# Editing a nanobody against a YCII-related domain-containing protein

Target, a YCII-related domain-containing protein or one domain of it: MKYVLYYQSAPDVLEKAPIHGPAHRAYWREFLKNGSLLMIGPFANPEEGAMGIFTTREAAEAFAKEDPFVLNGVVTNWLVREWCECVIPE

Starting nanobody (both chains are numbered sequentially): QVKLEESGGGLVQAGGSLRLSCAASERPSSSSYTAWFRQAPGAEREFVAVISWGGDFTYYADSVKGRFTISRDNAKVTVYLQMNNLKREDTAVYFCAVLQDLWDIRKPSDDTYWGQGTQVTVSS

Backbone model:
Amino acid sequence: MKYVLYYQSAPDVLEKAPIHGPAHRAYWREFLKNGSLLMIGPFANPEEGAMGIFTTREAAEAFAKEDPFVLNGVVTNWLVREWCECVIPE
Amino acid sequence: QVKLEESGGGLVQAGGSLRLSCAASERPSSSSYTAWFRQAPGAEREFVAVISWGGDFTYYADSVKGRFTISRDNAKVTVYLQMNNLKREDTAVYFCAVLQDLWDIRKPSDDTYWGQGTQVTVSS
């Protein structure tokens, strides 16, 4: 069971995201270090949004609430979905 | 270590065209982006164009939109910059870069891989 954080990009994401990118990267690196964040990144076209994969709903929501991209309007909305992932063989 | 080698620079008259190539020594990570930057004498290095690993997303600086086209080969080891309708203000050293984060296009991080640069000179 994983928790997927979805971001909706602002219409001007391509102008705003580079400005706040360094703070956003430092922020998600902390969640990666503590093991609550598993994977993160935008879709190949960032205007389509972004997602992060978390181990708990609480971590996903805490992440979104203080993310520099949320605080600075790089993304306009977020939500968390519970994801029942299938096991993929090694 | 990915090593990048630019080629295709040179002297061209205003209104002319050039095609730059950036060859990587090995295929970059599928989570990376490849970009072109340029630096005019006495200026800071500035973003020109970027392409996603798969090629589905491209993005350009306003100063080059409609004139420059970034593309890549099927093997994901070579990226091209087709430069049309060249202007004197396009004169610069052009650098190929592999970015670990798309948002580094404004200010590249220390994790960025750089080529040696290729000179483009546009004469009147």

Every structure and every effect on binding described here is computed by a model, not measured.

## Phe57Asn and Asp104Tyr

In the nanobody's CDR2, Phe57 rests against target Leu14, Ala44, Asn45 and Pro46, while Asp104 in CDR3 forms a salt bridge with target Arg25. Replacing them with asparagine and tyrosine is predicted to destabilize the complex. The variant has no reliable placement, and either the lost ring or the lost charge could be responsible. The starting design remains the incumbent, the best so far.

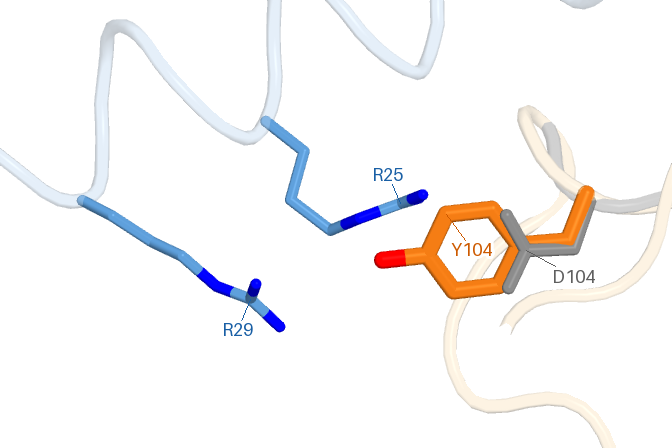
Asp104Tyr overlaid on the incumbent's pose near target Arg25 and Arg29, with the old side chain gray, the new one orange and target residues blue. Dashes in these pictures mark polar contacts in a single prediction; the text counts only contacts that most of the models share.

## Phe57Thr, Tyr59Phe and Ser109Ala

Threonine replaces Phe57, CDR2's Tyr59 loses its hydroxyl beside target Leu14, and CDR3's Ser109, which grazes target Arg25, becomes alanine. The calculation disfavors the variant and cannot place it with confidence. Threonine may be too small to cover the same surface as Phe57, though the edits cannot be separated.

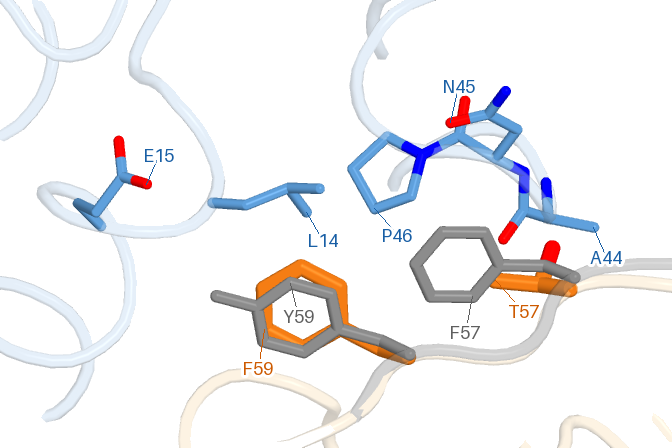
Phe57Thr and Tyr59Phe overlaid on the incumbent's pose, with target Leu14 and Ala44 to Pro46.

## Tyr33Gln and Trp103Gln

Tyr33 in CDR1 only brushes target Pro42, Phe43 and Ala44, whereas Trp103 in CDR3 nestles among target Leu14, Ala17, Pro18, Pro46 and Phe69. With glutamine at both positions, the modelled interaction gets weaker. No dependable pose emerges, plausibly because a slim polar side chain cannot replace an indole in such hydrophobic surroundings.

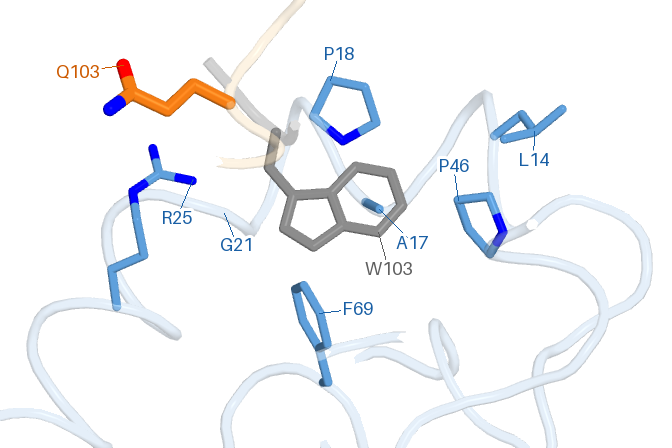
Trp103Gln among target Leu14, Ala17, Pro18, Pro46 and Phe69.

## Tyr59Leu and Ser109Glu

Leucine replaces Tyr59 against target Leu14, and glutamate replaces Ser109 at the fringe of target Arg25. The prediction is essentially unchanged, so the incumbent stays. Leu59 makes only light contact with Leu14, and Glu109 gains no salt bridge. The ring at 59 appears dispensable in this setting.

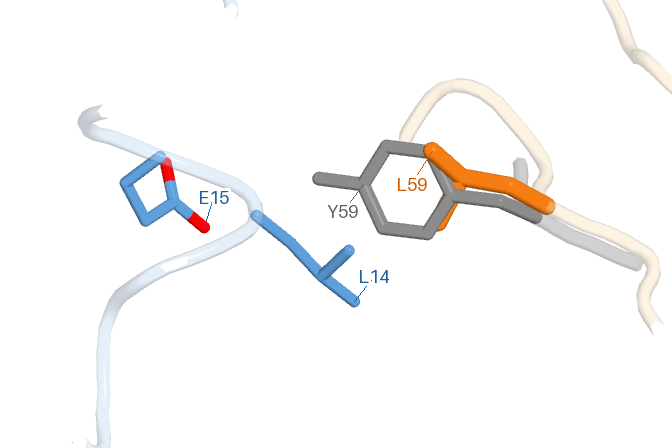
Tyr59Leu beside target Leu14 and Glu15.

## Phe57Leu and Asp104Asn

Phe57, which spans target Leu14 and Ala44 to Pro46, becomes leucine, and Asp104, the partner of target Arg25, becomes a neutral amide. By the model, this variant is less likely to bind. Its position on the target is uncertain. Both edits look conservative, yet one removes a flat ring and the other a charge pair.

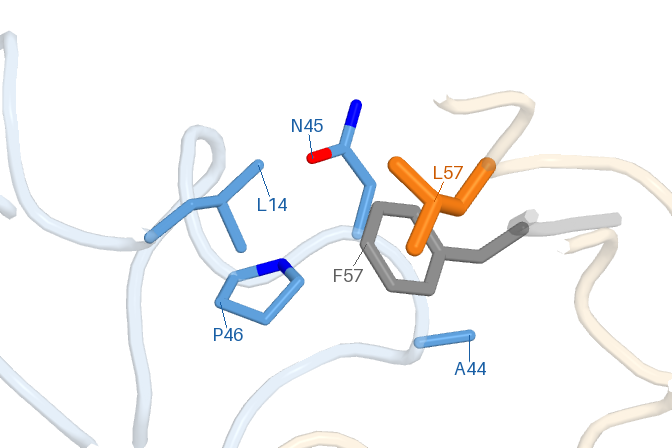
Phe57Leu with target Leu14, Ala44, Asn45 and Pro46.

## Tyr33Trp and Phe57Leu

The same leucine edit at 57 now accompanies enlargement of Tyr33, which skims target Pro42 to Ala44. The pair is predicted to destabilize the complex, and again no pose can be trusted. Because Asp104 is intact here, suspicion falls on the shared Phe57Leu, although the bulkier Trp33 could carry its own cost.

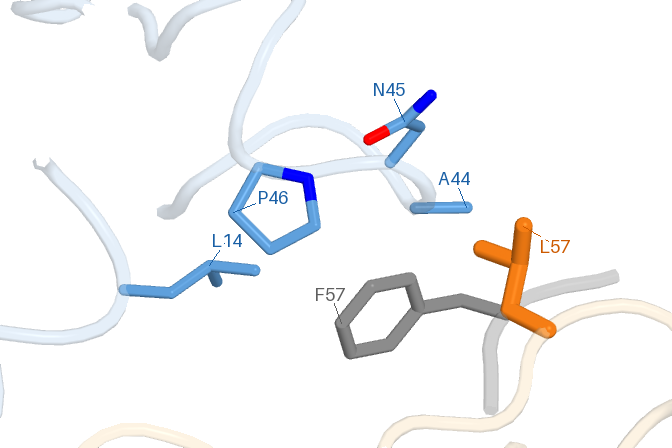
Phe57Leu facing target Leu14 and Ala44 to Pro46.

## Phe57Asp and Asp111Tyr

Aspartate replaces Phe57 beside target Leu14 and Pro46, and tyrosine replaces CDR3's Asp111, which pairs with target Arg29. The modelled interaction gets much weaker, with no settled arrangement of the chains. Putting a charge against nonpolar surface while removing a salt bridge elsewhere probably exacts two penalties.

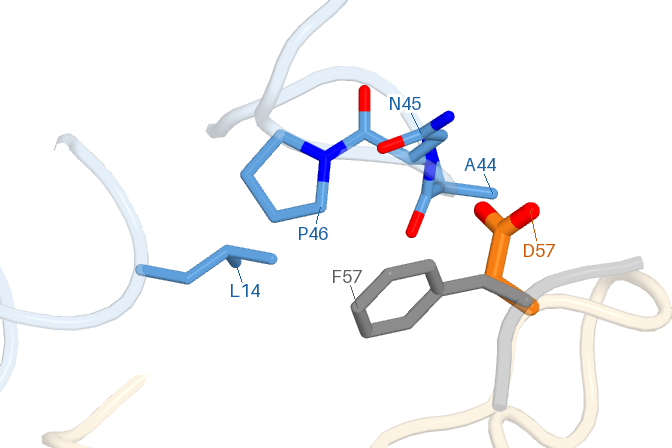
Phe57Asp overlaid on the incumbent's pose, with target Leu14, Ala44, Asn45 and Pro46.

## Tyr59Ile and Asp101Phe

Tyr59, lying against target Leu14, becomes isoleucine, and CDR3's Asp101 trades its salt bridge to target Arg25 for a phenyl ring. The calculation finds little difference, and the incumbent is retained. Ile59 just reaches Leu14, while Phe101 meets target Pro42. Nanobody Tyr33 gains a hydrogen bond to the target's Ala44 backbone, but Asp104 loses its salt bridge and Phe57 leaves Pro46. Gains and losses seem to cancel.

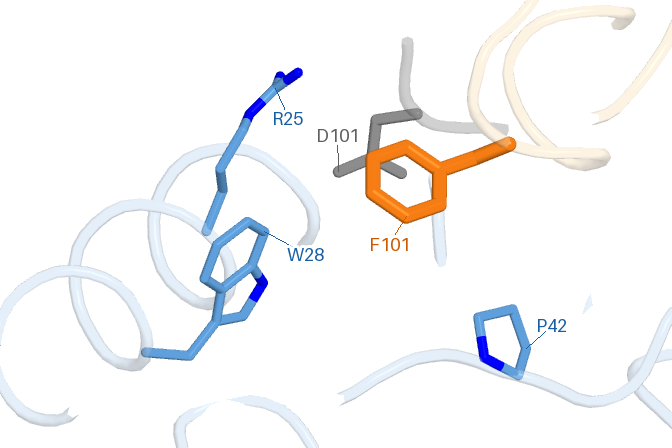
Asp101Phe with target Arg25, Trp28 and Pro42.

## Arg106Leu and Ser109Ala

In CDR3, Arg106 leans on target Pro18, and Ser109 lies at the edge of target Arg25. Changing them to leucine and alanine is predicted to stabilize the complex, and this variant becomes the incumbent. Leu106 covers both Pro18 and Ile19, while Ala109 remains peripheral. A nonpolar side chain probably suits this helical surface better than arginine, although Ala109 may contribute.

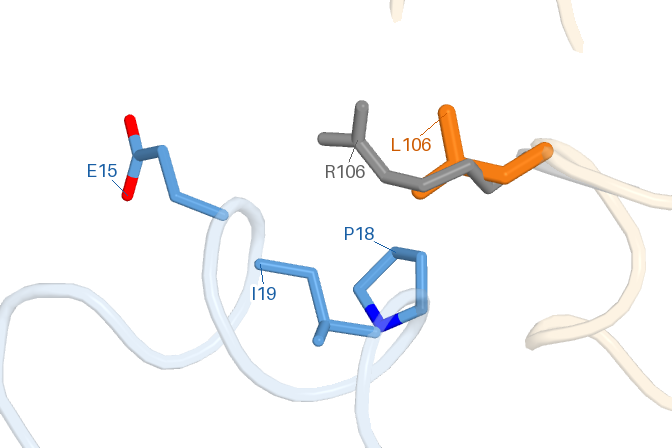
Arg106Leu beside target Glu15, Pro18 and Ile19.

## Ser52Asn and Lys107Tyr

Neither Ser52 in CDR2 nor Lys107 in CDR3 has a lasting contact with the target. With asparagine and tyrosine in their places, the modelled interaction gets much stronger, and both edits enter the incumbent. Tyr107 settles against target Pro22, and Asn52 brushes target Ala44. Aromatic rings sit well against proline, which may explain part of the gain.

Other contacts adjust too. Nanobody Trp103 reaches target Val13, Ala109 closes on Arg25, and Asp110 pairs with Arg29. Meanwhile, Phe57 releases target Ala44 and Asn45, and Asp101 loses its salt bridge.

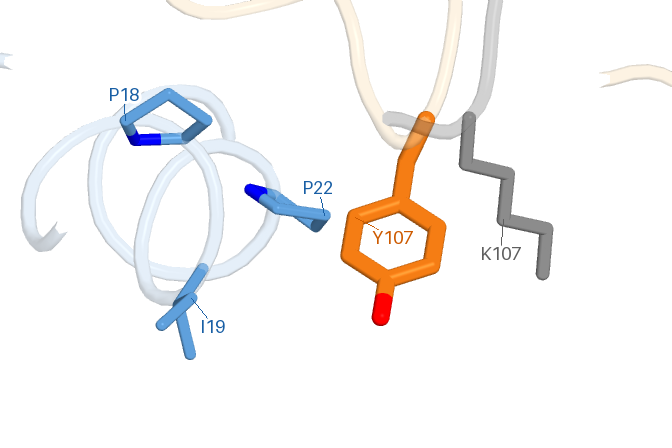
Lys107Tyr with target Pro18, Ile19 and Pro22.

## Phe57Met and Pro108Ala

Phe57, now resting on target Leu14 and Pro46, becomes methionine, and CDR3's Pro108, which has no regular target contact, becomes alanine. The calculation strongly disfavors the pair and yields no convincing pose. Flexible methionine may be a poor substitute for the ring, and removing proline may loosen the loop.

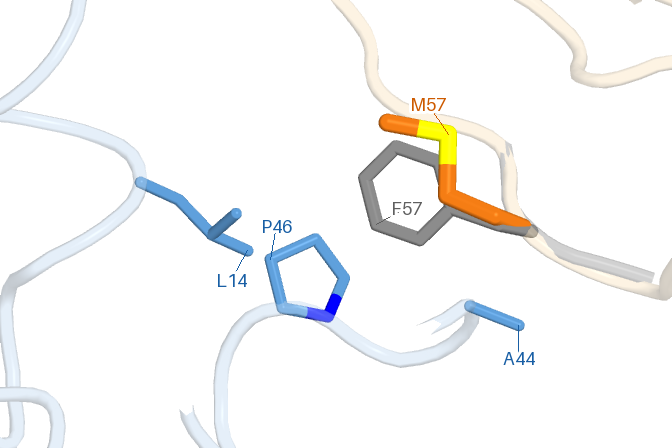
Phe57Met overlaid on the incumbent's pose, with target Leu14, Ala44 and Pro46.

## Tyr33Phe, Trp103Arg and Leu106Ile

Tyr33, marginally in contact with target Pro42, loses its hydroxyl. Arginine replaces Trp103 in the hydrophobic patch around target Leu14 and Phe69, and isoleucine replaces Leu106 over Pro18 and Ile19. By the model, the variant is far less likely to bind. It cannot be placed reliably, and a charge in the tryptophan's site is the likeliest cause, though that edit is not isolated.

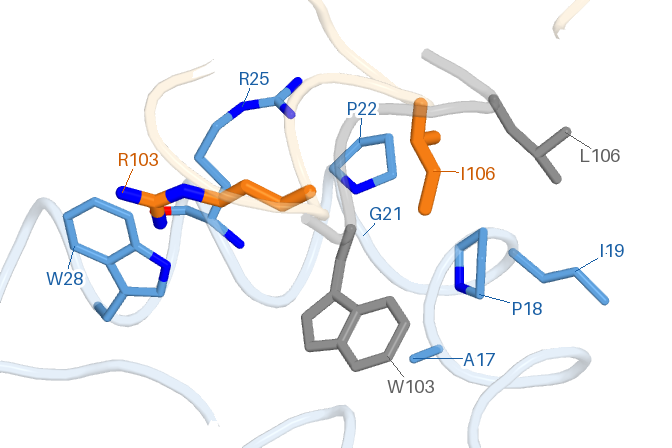
Trp103Arg and Leu106Ile overlaid on the incumbent's pose, with target Ala17, Pro18, Ile19, Pro22 and Arg25.

## Tyr33Ser, Asp101Ser and Leu106Phe

Serines replace Tyr33 and Asp101, which graze target Pro42 and Trp28 respectively, and phenylalanine replaces Leu106 on target Pro18 and Ile19. The modelled interaction gets weaker. Neither serine holds a contact, but Phe106 keeps both of leucine's partners. Nanobody Asn52 even gains a hydrogen bond to the target's Ala44 backbone, and Tyr107 reaches Ile19, so the contacts do not readily explain the decline.

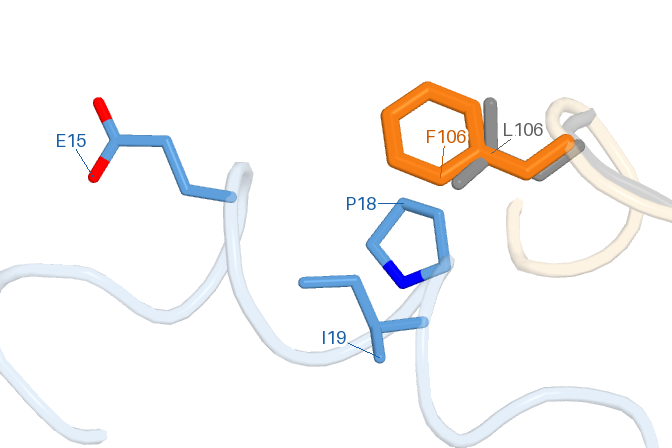
Leu106Phe beside target Glu15, Pro18 and Ile19.

## Tyr59Phe and Leu102Met

In the incumbent, Tyr59 both lies against target Leu14 and hydrogen-bonds to its backbone, while CDR3's Leu102 contacts target Pro46. Phenylalanine and methionine here are predicted to destabilize the complex greatly, leaving the pose unresolved. Phe59 cannot make that hydrogen bond. However, the starting design tolerated leucine and isoleucine at 59, so either the hydroxyl has become more important or Met102 bears much of the cost.

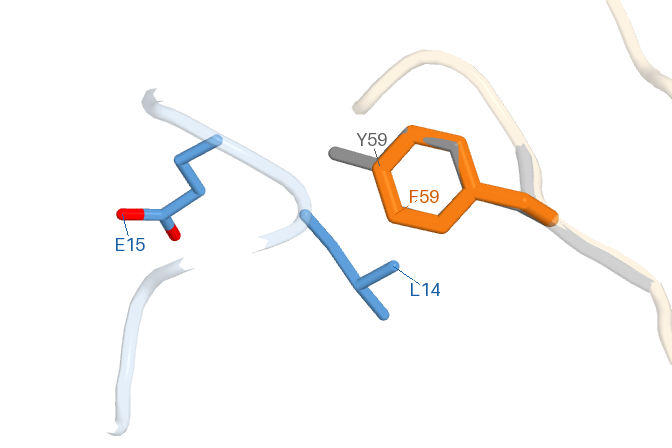
Tyr59Phe overlaid on the incumbent's pose, with target Leu14 and Glu15.

## Asp56Glu, Gln100Phe and Asp104Phe

Asp56 in CDR2 and Gln100 in CDR3, neither steadily touching the target, become glutamate and phenylalanine. Asp104, which lies against target Arg25 and forms a salt bridge with it, also becomes phenylalanine. The calculation favors this variant, making it the new incumbent.

Phe104 spreads across target Gly21, Pro22 and Arg25, whereas Glu56 only skims Ala44 and Phe100 finds no partner. Nanobody Asp111 now pairs with Arg25 and Tyr107 reaches Ile19, although the Trp103–Val13, Ala109–Arg25 and Asp110–Arg29 contacts disappear. Glycine's lack of a side chain likely leaves room for a ring on the helix while another aspartate takes over the charge pairing. The earlier Asp104Tyr came with the loss of Phe57, so it was no clean test of a ring here.

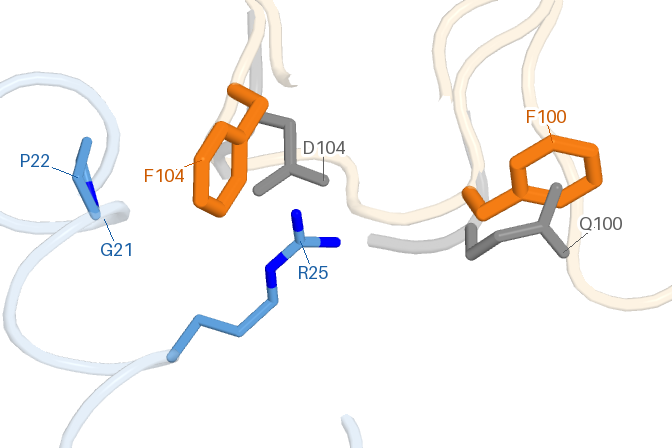
Asp104Phe and Gln100Phe with target Gly21, Pro22 and Arg25.

## Tyr59His and Phe104Val

Histidine replaces Tyr59, the hydrogen-bond partner of target Leu14, and valine replaces Phe104 over target Gly21, Pro22 and Arg25. Binding becomes far less likely, by the model, and no credible pose remains. Both new side chains are shorter and may fall short of their predecessors' partners.

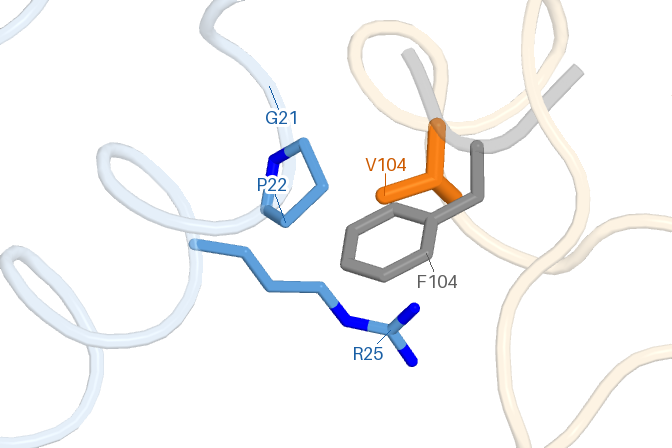
Phe104Val with target Gly21, Pro22 and Arg25.

## Asn52Ser, Asp101Tyr and Ala109Ser

Asn52 and Ala109, lightly touching target Ala44 and Arg25 respectively, revert to serine. Asp101, at the margin of target Arg25 and Trp28, becomes tyrosine. The modelled interaction gets much weaker. Tyr101 presses against Arg25, and the nanobody shifts: Phe57 moves from target Leu14 toward Ala44 and Asn45, Tyr33 hydrogen-bonds to the Ala44 backbone, and Trp103 loses Leu14 and Pro18. The new contacts apparently do not repay the loosened grip on the helix.

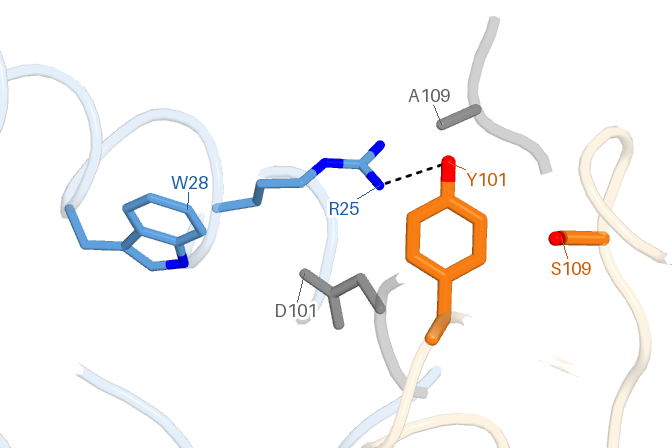
Asp101Tyr and Ala109Ser near target Arg25 and Trp28.

## Asn52Val and Phe104Met

Valine replaces Asn52 at the edge of target Ala44, and methionine replaces Phe104 across target Gly21, Pro22 and Arg25. The pair is strongly disfavored by the calculation. Val52 stays peripheral, and Met104 only grazes Arg25. Nanobody Phe57 regains target Ala44 and Asn45, and Asp101 its salt bridge, but Trp103 loses Leu14, and both Leu106 and Tyr107 lose Ile19. The ring at 104 may help seat the whole loop.

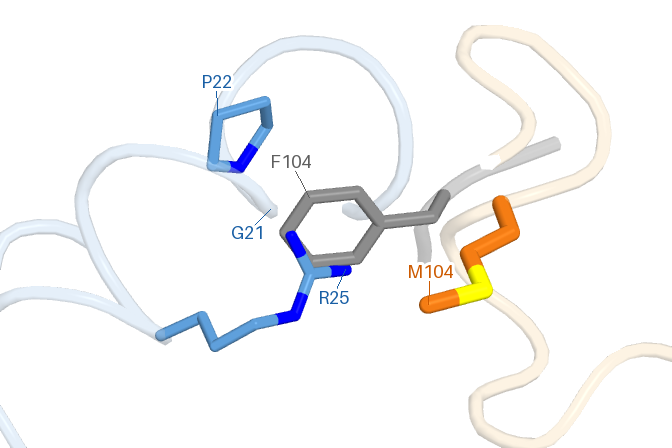
Phe104Met with target Gly21, Pro22 and Arg25.

## Ile105Leu and Asp111Gln

CDR3's Ile105, which rests on target Pro18, becomes leucine, and Asp111 gives up its charge opposite target Arg25. These edits are predicted to destabilize the complex severely, and the model cannot settle on a pose. Losing the salt bridge is a plausible cause, but altered branching at 105 could also spoil the fit.

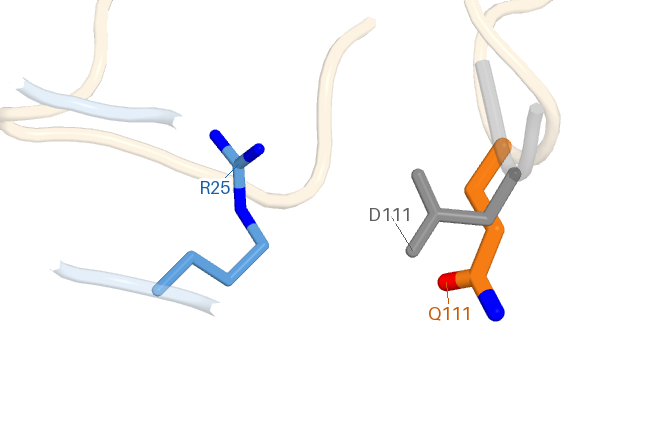
Asp111Gln beside target Arg25.

## The resulting design and what the target wants

The best design overall carries Ser52Asn, Asp56Glu, Gln100Phe, Asp104Phe, Arg106Leu, Lys107Tyr and Ser109Ala. It is predicted to be far more likely to bind than the start, with a confidently modelled interface.

Final nanobody: QVKLEESGGGLVQAGGSLRLSCAASERPSSSSYTAWFRQAPGAEREFVAVINWGGEFTYYADSVKGRFTISRDNAKVTVYLQMNNLKREDTAVYFCAVLFDLWFILYPADDTYWGQGTQVTVSS

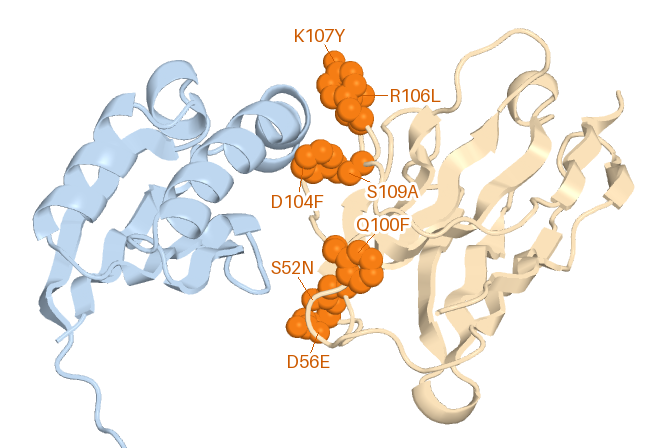
The whole final complex, with the target pale blue, the nanobody pale orange and side chains that differ from the start as orange spheres.

The predictions favor a continuous hydrophobic CDR3 face against the target's helical surface. Nanobody Trp103 supplies a large aromatic among target Leu14, Ala17, Pro18, Pro46 and Phe69, and Phe104 lays a ring over Gly21, Pro22 and Arg25. Aliphatic Ile105 and Leu106, together with aromatic Tyr107, cover target Pro18, Ile19 and Pro22, while Leu102 meets Pro46.

Around this core, the model favors Phe57 against target Leu14 and Pro46, Tyr59 hydrogen-bonded to the Leu14 backbone, and an acid at 111 paired with Arg25.

The predictions argue against replacing Phe57, putting polar or charged residues at 103, shrinking the ring at 104, or gaining contacts near target Ala44 at the expense of Leu14, Pro18 and Ile19. Because every variant combines edits, these preferences are inferred from patterns rather than established for any single position.